A phenylalanine on one helix of the target, an IPExxxVDY family protein from Flavobacterium, offered a hydrophobic foothold among charged side chains. A 90-residue helical minibinder covered it with its first and fifth helices. All structures and binding effects described here were computed rather than measured, and may be mistaken.

Target sequence: MAVFKLQLEEFSTTNFELIAIHTSLEVTKLAFVFNKNLNTKFRFFDVIDKNEKKKSSSFDRYVFDDHERDMTWNLLENKSSVNTVNSDDFLMMQFNQIMYLVPEFKQADFILKIDSENKSIDHKSIVNEIKKIKYVSMTYVLDTKKIKTKSNLIF

Starting binder: GREALVRLLTRMLELLVVPPNEERFLRAAREAAEEFRREDPELFASEELDEIFEAAREEIEGARGGSEEEWREAKKRAAREILNALVELQ

In silico complex, binder last:
């Protein structure tokens, strides 16, 4: 393989980690708690819209541009309520009200995506800091190779 | 000044995550604002504060009389505005 081709492949490869967060906090409160306990500056930036046949939903995105470490942090809702289906179908409303941003990781309430210009992200240190937050019941690194819908994570 | 504004906005954000109902939230937010107005009268002369309050108020007032879901979404949108204002101040 030519060195030029290898450099293009490295250039096209995104360097990111995904961290799952389990918590009963609302996303805005989680962002506030992160800012207070992790010295981050998450801001609400936009929503990610996802449309499936008769369902649609929006997922909040909070962004922190970490210039000191050359990283960009994205705190993402992973679960969101869908539009109400026909009112006559009460039982269907109970079973079909949740859409997932990343369906491969339905168990996660939120996903923290960290992108780096460097190839190394100290995800163990970050997870350890998040674990100290009282309201976070579980947090761990996700296997990004399991994601089939990568377009949902490109902003 | 600025420190008092941060405390007020933090209090408002905390109120948004403890929802009784629309009327109780609006009353509690108004009472908090009156409390801080007495402590720092110059705070309410700030054009910056007026803009933050107006944006959050418009979201909450627009959901007045709406469904529980509309109320929840309005509080979420107001919380987004307050969070961003807090980041700008710190």

Each design was made by mutating the best binder so far, called the incumbent.

## Design 1: Lys76

The first mutation put arginine in place of binder Lys76, which formed salt bridges from helix 5 to target Asp60 and Glu77. With this applied, predicted binding stayed flat, and the starting binder remained the incumbent. Arginine made the same bridges, suggesting that either positive side chain suited this acidic patch.

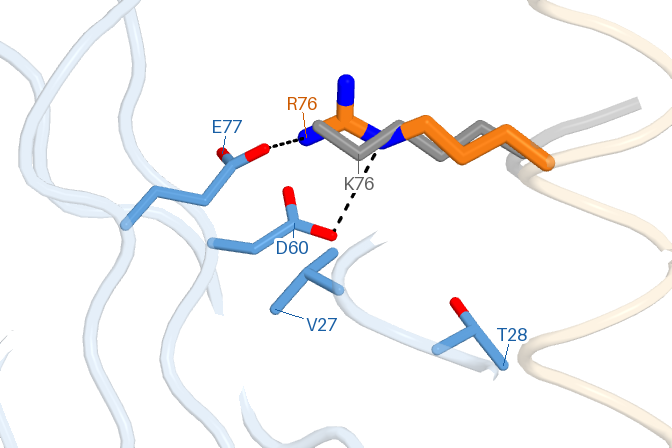
Arginine (orange) in place of binder Lys76 (gray), with target Val27, Thr28, Asp60 and Glu77 (blue). Dashes in these pictures mark polar contacts in a single prediction; the text counts only contacts that most of the models share.

## Design 2: Lys76 and Arg80

This design had glutamine in place of Lys76 and glycine in place of Arg80. Both original residues paired with target Asp60; the lysine also reached Glu77, and the arginine lay against Phe44. Predicted affinity was lower than the incumbent's, and the pair was dropped.

Glutamine hydrogen-bonded to the same acids and touched target Val27, while glycine only grazed the surface. Binder Arg77 took over the contacts with Phe44 and Asp60. Lost charge or a helix loosened by glycine could have been responsible, but neither mutation was tested alone.

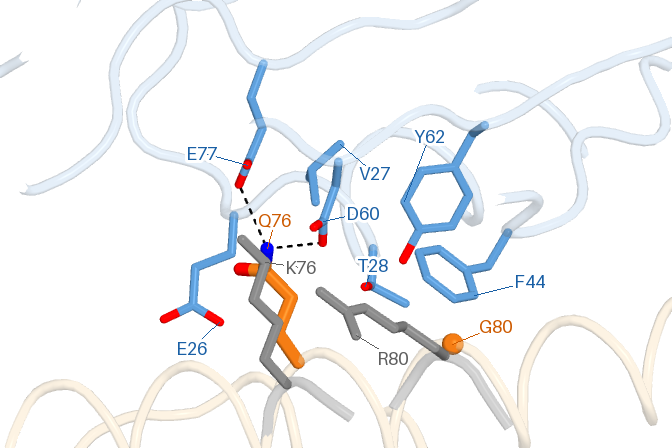
Glutamine and glycine in place of binder Lys76 and Arg80, with target residues including Val27, Phe44, Asp60 and Glu77.

## Design 3: Leu83

Methionine went in place of Leu83, which nestled against target Thr28, Phe32 and Tyr62. Modeling suggested that the binder lost affinity, so leucine stayed. Methionine kept those partners and added Ala31, so lost contact was not the explanation. Its more flexible chain may have been costlier to hold still.

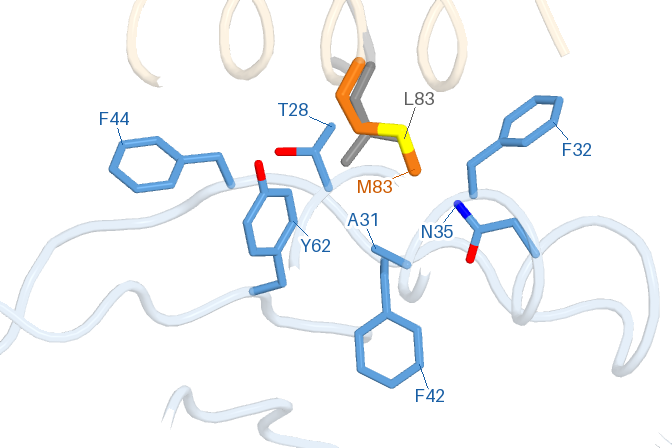
Methionine in place of binder Leu83, with target residues including Thr28, Ala31, Phe32 and Tyr62.

## Design 4: Met12

Next came phenylalanine in place of Met12, a helix 1 residue without lasting target contact. The mutation was predicted to enhance affinity, and this design became the incumbent. The ring made no steady contact either. It may have improved the binder's own packing, though the interface offered no explanation.

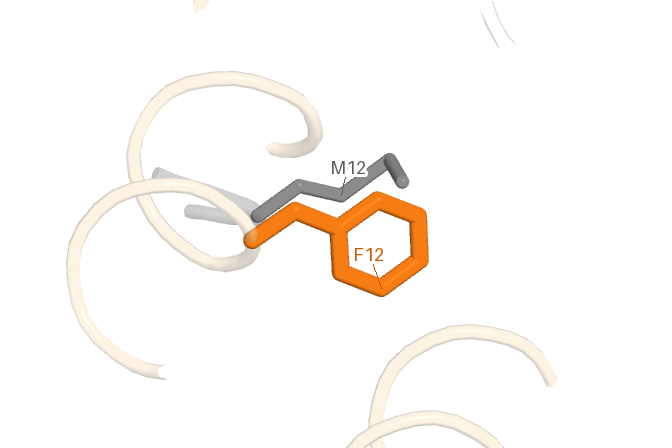
Phenylalanine in place of binder Met12, with no target residue close enough to draw.

## Design 5: Val17

Isoleucine was tried in place of Val17, which rested on target Glu26 and Lys29 from helix 1. It yielded a binder modeled as equivalent to the incumbent and was not kept. Isoleucine touched Lys29 but no longer Glu26, so the extra bulk apparently bought nothing.

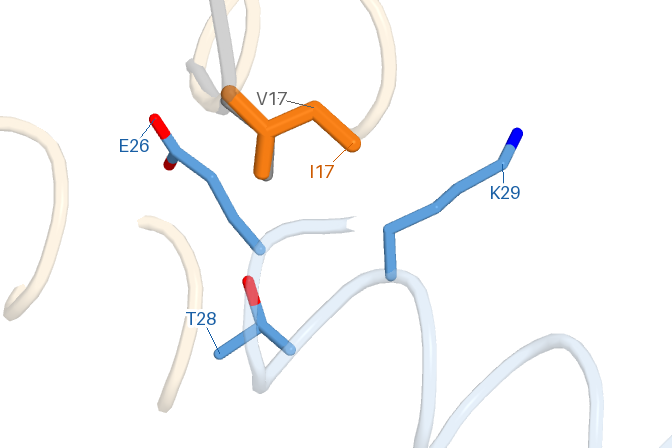
Isoleucine in place of binder Val17, with target Glu26, Thr28 and Lys29.

## Design 6: Glu14

Asparagine went in place of Glu14, the helix 1 partner in a salt bridge with target Lys29. Once it was applied, predicted binding went up, and Asn14 joined Phe12 in the incumbent. A hydrogen bond to Lys29 replaced the bridge, and binder Leu83 lost contact with target Thr28. A short neutral amide may have been cheaper to strip of water than a charged carboxylate.

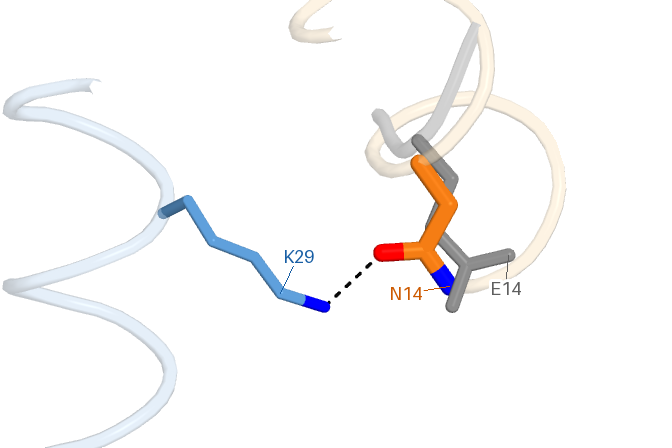
Asparagine in place of binder Glu14, beside target Lys29.

## Design 7: Asn14 and Glu88

This design combined valine in place of Asn14, which hydrogen-bonded to target Lys29, with tyrosine in place of Glu88, which formed a salt bridge from helix 5 to target Arg43. Computed affinity was far lower than the incumbent's, and both were discarded. The binder could not be placed reliably, leaving its contacts unknown. Removing polar partners from both helices was a plausible cause, with each mutation's share unresolved.

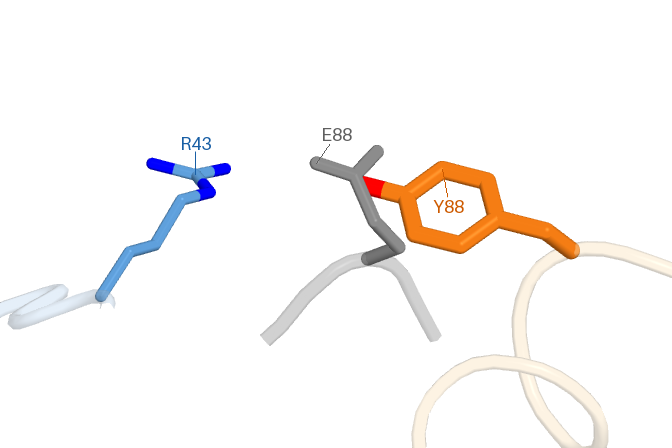
Tyrosine in place of binder Glu88 near target Arg43, with the variant overlaid on the incumbent's pose.

## Design 8: Asn14

Tyrosine in place of Asn14 changed only the partner of target Lys29. Modeling suggested a large loss of affinity, so asparagine stayed. Again no trustworthy binding arrangement emerged. The position seemed to prefer a modest polar side chain, and an aromatic ring may have been too bulky.

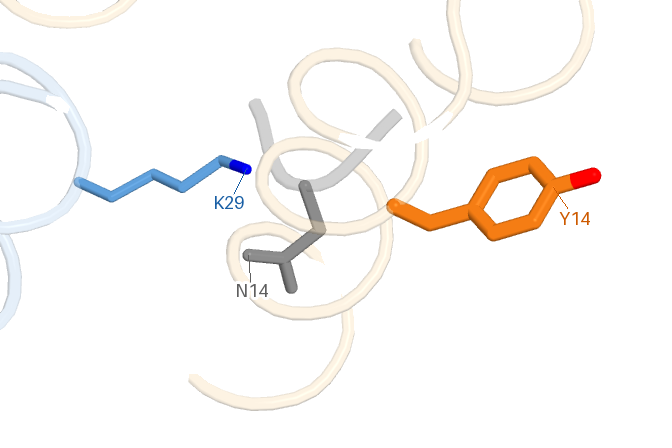
Tyrosine in place of binder Asn14, with target Lys29.

## Design 9: Leu26

Arginine went in place of Leu26, on helix 2 and without steady target contact. The prediction marked it as strongly affinity-reducing, and it was rejected. Arginine did not engage the target either, although binder Val6 now met target Phe32 and binder Leu83 regained target Thr28. Those gains did not explain the loss; the charge may have disturbed the binder's hydrophobic packing.

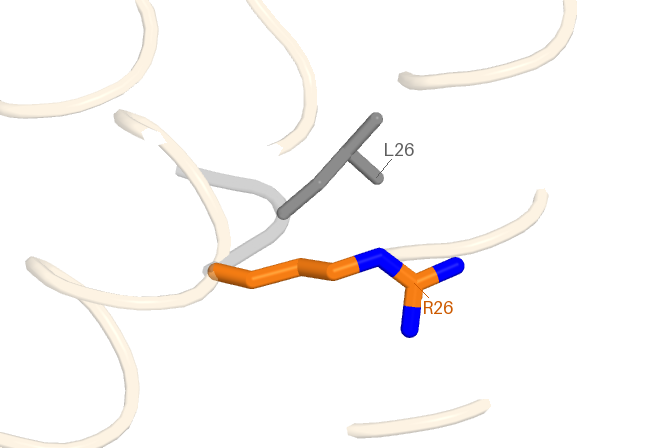
Arginine in place of binder Leu26, with no target residue in drawing range.

## Design 10: Glu54 and Lys76

Arginine was put in place of both Glu54, on helix 4 with no regular target partner, and Lys76, which bridged to target Asp60 and Glu77. Together they yielded a binder predicted to be tighter, and both entered the incumbent.

Arg76 kept the bridges, Arg54 found no target partner, and binder Leu83 recovered its contact with target Thr28. Because Arg76 alone had been neutral in the starting binder, the gain may have come from Arg54 or from the combination.

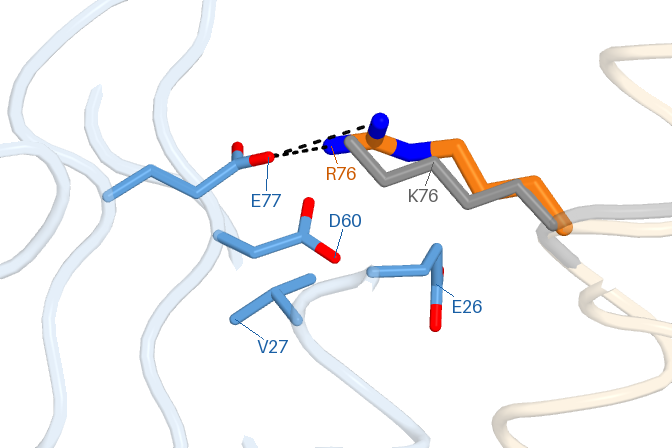
Arginine in place of binder Lys76, with target Glu26, Val27, Asp60 and Glu77.

## Design 11: Glu58

Arginine went in place of Glu58, another helix 4 residue outside the interface. With this mutation, expected binding stayed level, and the incumbent stood. Arginine also lacked steady target contact, which suggested that adding positive charge to this helix was not generally useful.

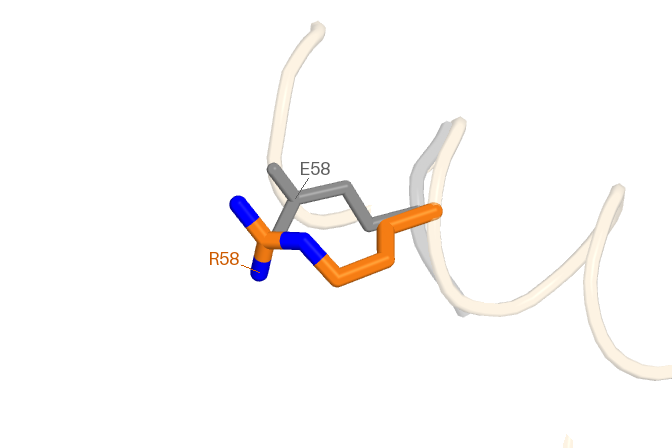
Arginine in place of binder Glu58, with no target residue near enough to show.

## Design 12: Glu22

Leucine was tried in place of Glu22, a helix 2 residue with no persistent target contact. Predicted affinity fell below the incumbent's, so glutamate was retained. Leucine made no such contact either, leaving the result unexplained. Perhaps the position faced water and favored a polar group.

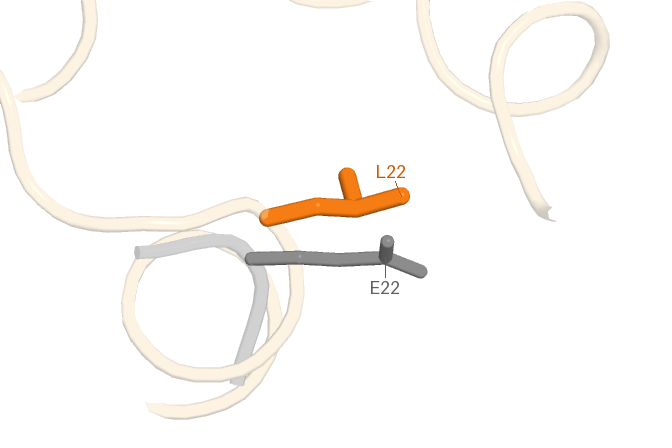
Leucine in place of binder Glu22, with no target residue close enough to appear.

## Design 13: Gln90

Serine went in place of Gln90, the binder's last residue, which only brushed target Lys41. Modeling suggested that the binder retained its affinity, and the incumbent was unchanged. Serine touched Lys41 just as lightly, so this loop position probably contributed little.

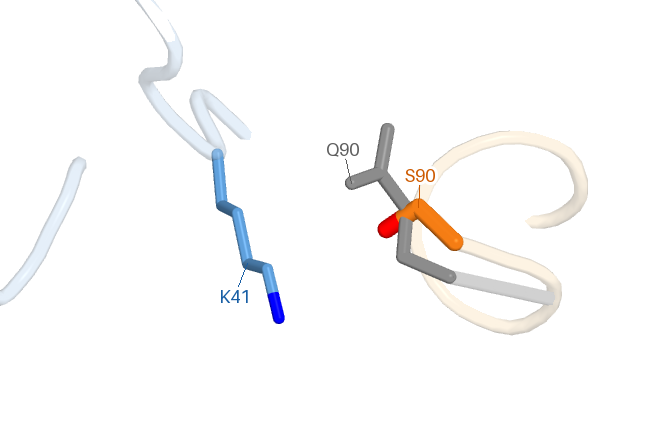
Serine in place of binder Gln90, near target Lys41.

## Design 14: Ile82

This design had valine in place of Ile82, which sat on helix 5 without steadily touching the target. It was computed to be strongly affinity-reducing and was set aside. Valine likewise lacked a target partner, but the binder shifted: its Val17, Leu83 and Asn84 lost their packing against target Glu26, Ala31 and Phe44, respectively. Isoleucine's extra carbon may have braced the binding helices from within.

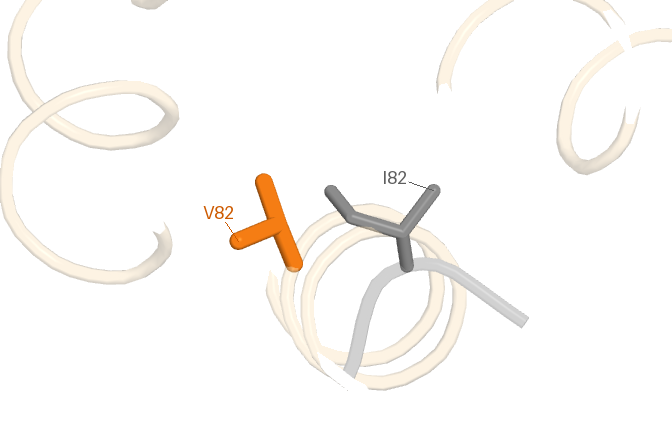
Valine in place of binder Ile82, with the incumbent overlaid on the variant's pose and no target residue in range.

## Design 15: Ala4

Methionine went in place of Ala4, early in helix 1 and without stable target contact. It yielded a binder predicted to match the incumbent and was not carried forward. The longer side chain found no target partner, which probably explained the indifference.

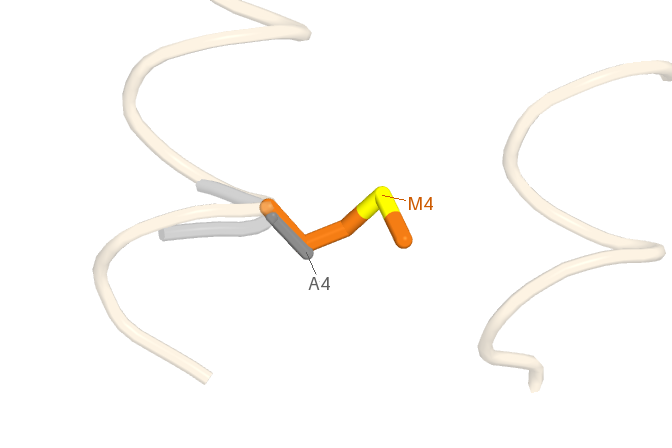
Methionine in place of binder Ala4, with no target residue near enough to draw.

## Design 16: Gly62 and Ile82

Lysine in place of Gly62, on helix 4, was paired with valine in place of Ile82. Neither original residue held a steady target contact. When both were applied, predicted binding went down sharply, and neither was kept. The new residues also stayed off the target, while the binder shifted and its Leu83 left target Ala31. Valine alone had behaved similarly, so it probably sufficed for the loss; lysine's own effect remained unknown.

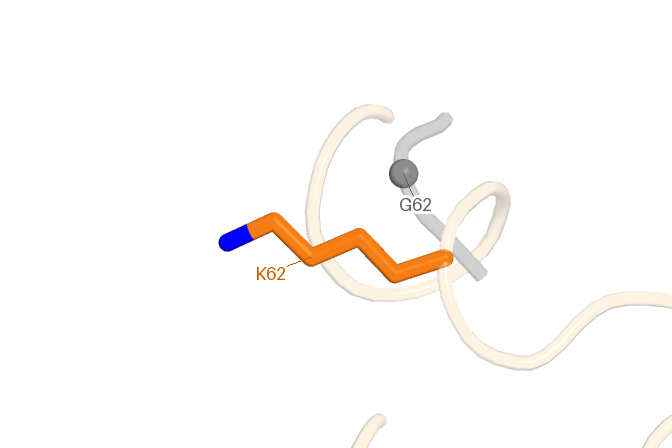
Lysine in place of binder Gly62, with no target residue within drawing distance.

## The final binder and the target's preferences

Design 10 was the best overall, with predicted binding far better than the starting binder's. It carried phenylalanine in place of Met12, asparagine in place of Glu14, and arginine in place of both Glu54 and Lys76.

Final binder: GREALVRLLTRFLNLLVVPPNEERFLRAAREAAEEFRREDPELFASEELDEIFRAAREEIEGARGGSEEEWREAKRRAAREILNALVELQ

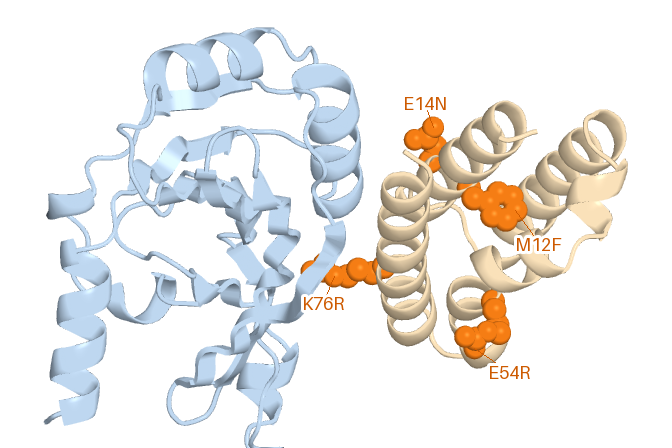
The final complex, with the target pale blue, the binder pale orange and side chains that differed from the start as orange spheres.

The predictions favored a largely hydrophobic cover for target Phe32, supplied by binder Thr10, Leu13, Leu83 and Leu86. Leu83, preferred over methionine, also reached target Thr28, Ala31 and Tyr62. Small nonpolar binder residues extended the cover: Val17 on target Glu26 and Lys29, Ala79 on Thr28, and Val87 on Lys41 and Arg43.

Around that center they favored matched polar groups. Binder position 76 took lysine or arginine for target Asp60 and Glu77, and binder Arg80 served Asp60 and Phe44. Binder Asn84 hydrogen-bonded to the target's Phe44 backbone, binder Glu88 paired with target Arg43, and asparagine at binder position 14 was the best partner tried for target Lys29.

The predictions disfavored tyrosine at binder position 14 and the paired removal of charges at 76 and 80 or of polar contacts at 14 and 88. Away from the interface, they favored Phe12 and, less certainly, Arg54 in the binder, and argued against shortening Ile82, putting a charge in place of Leu26 or making Glu22 hydrophobic.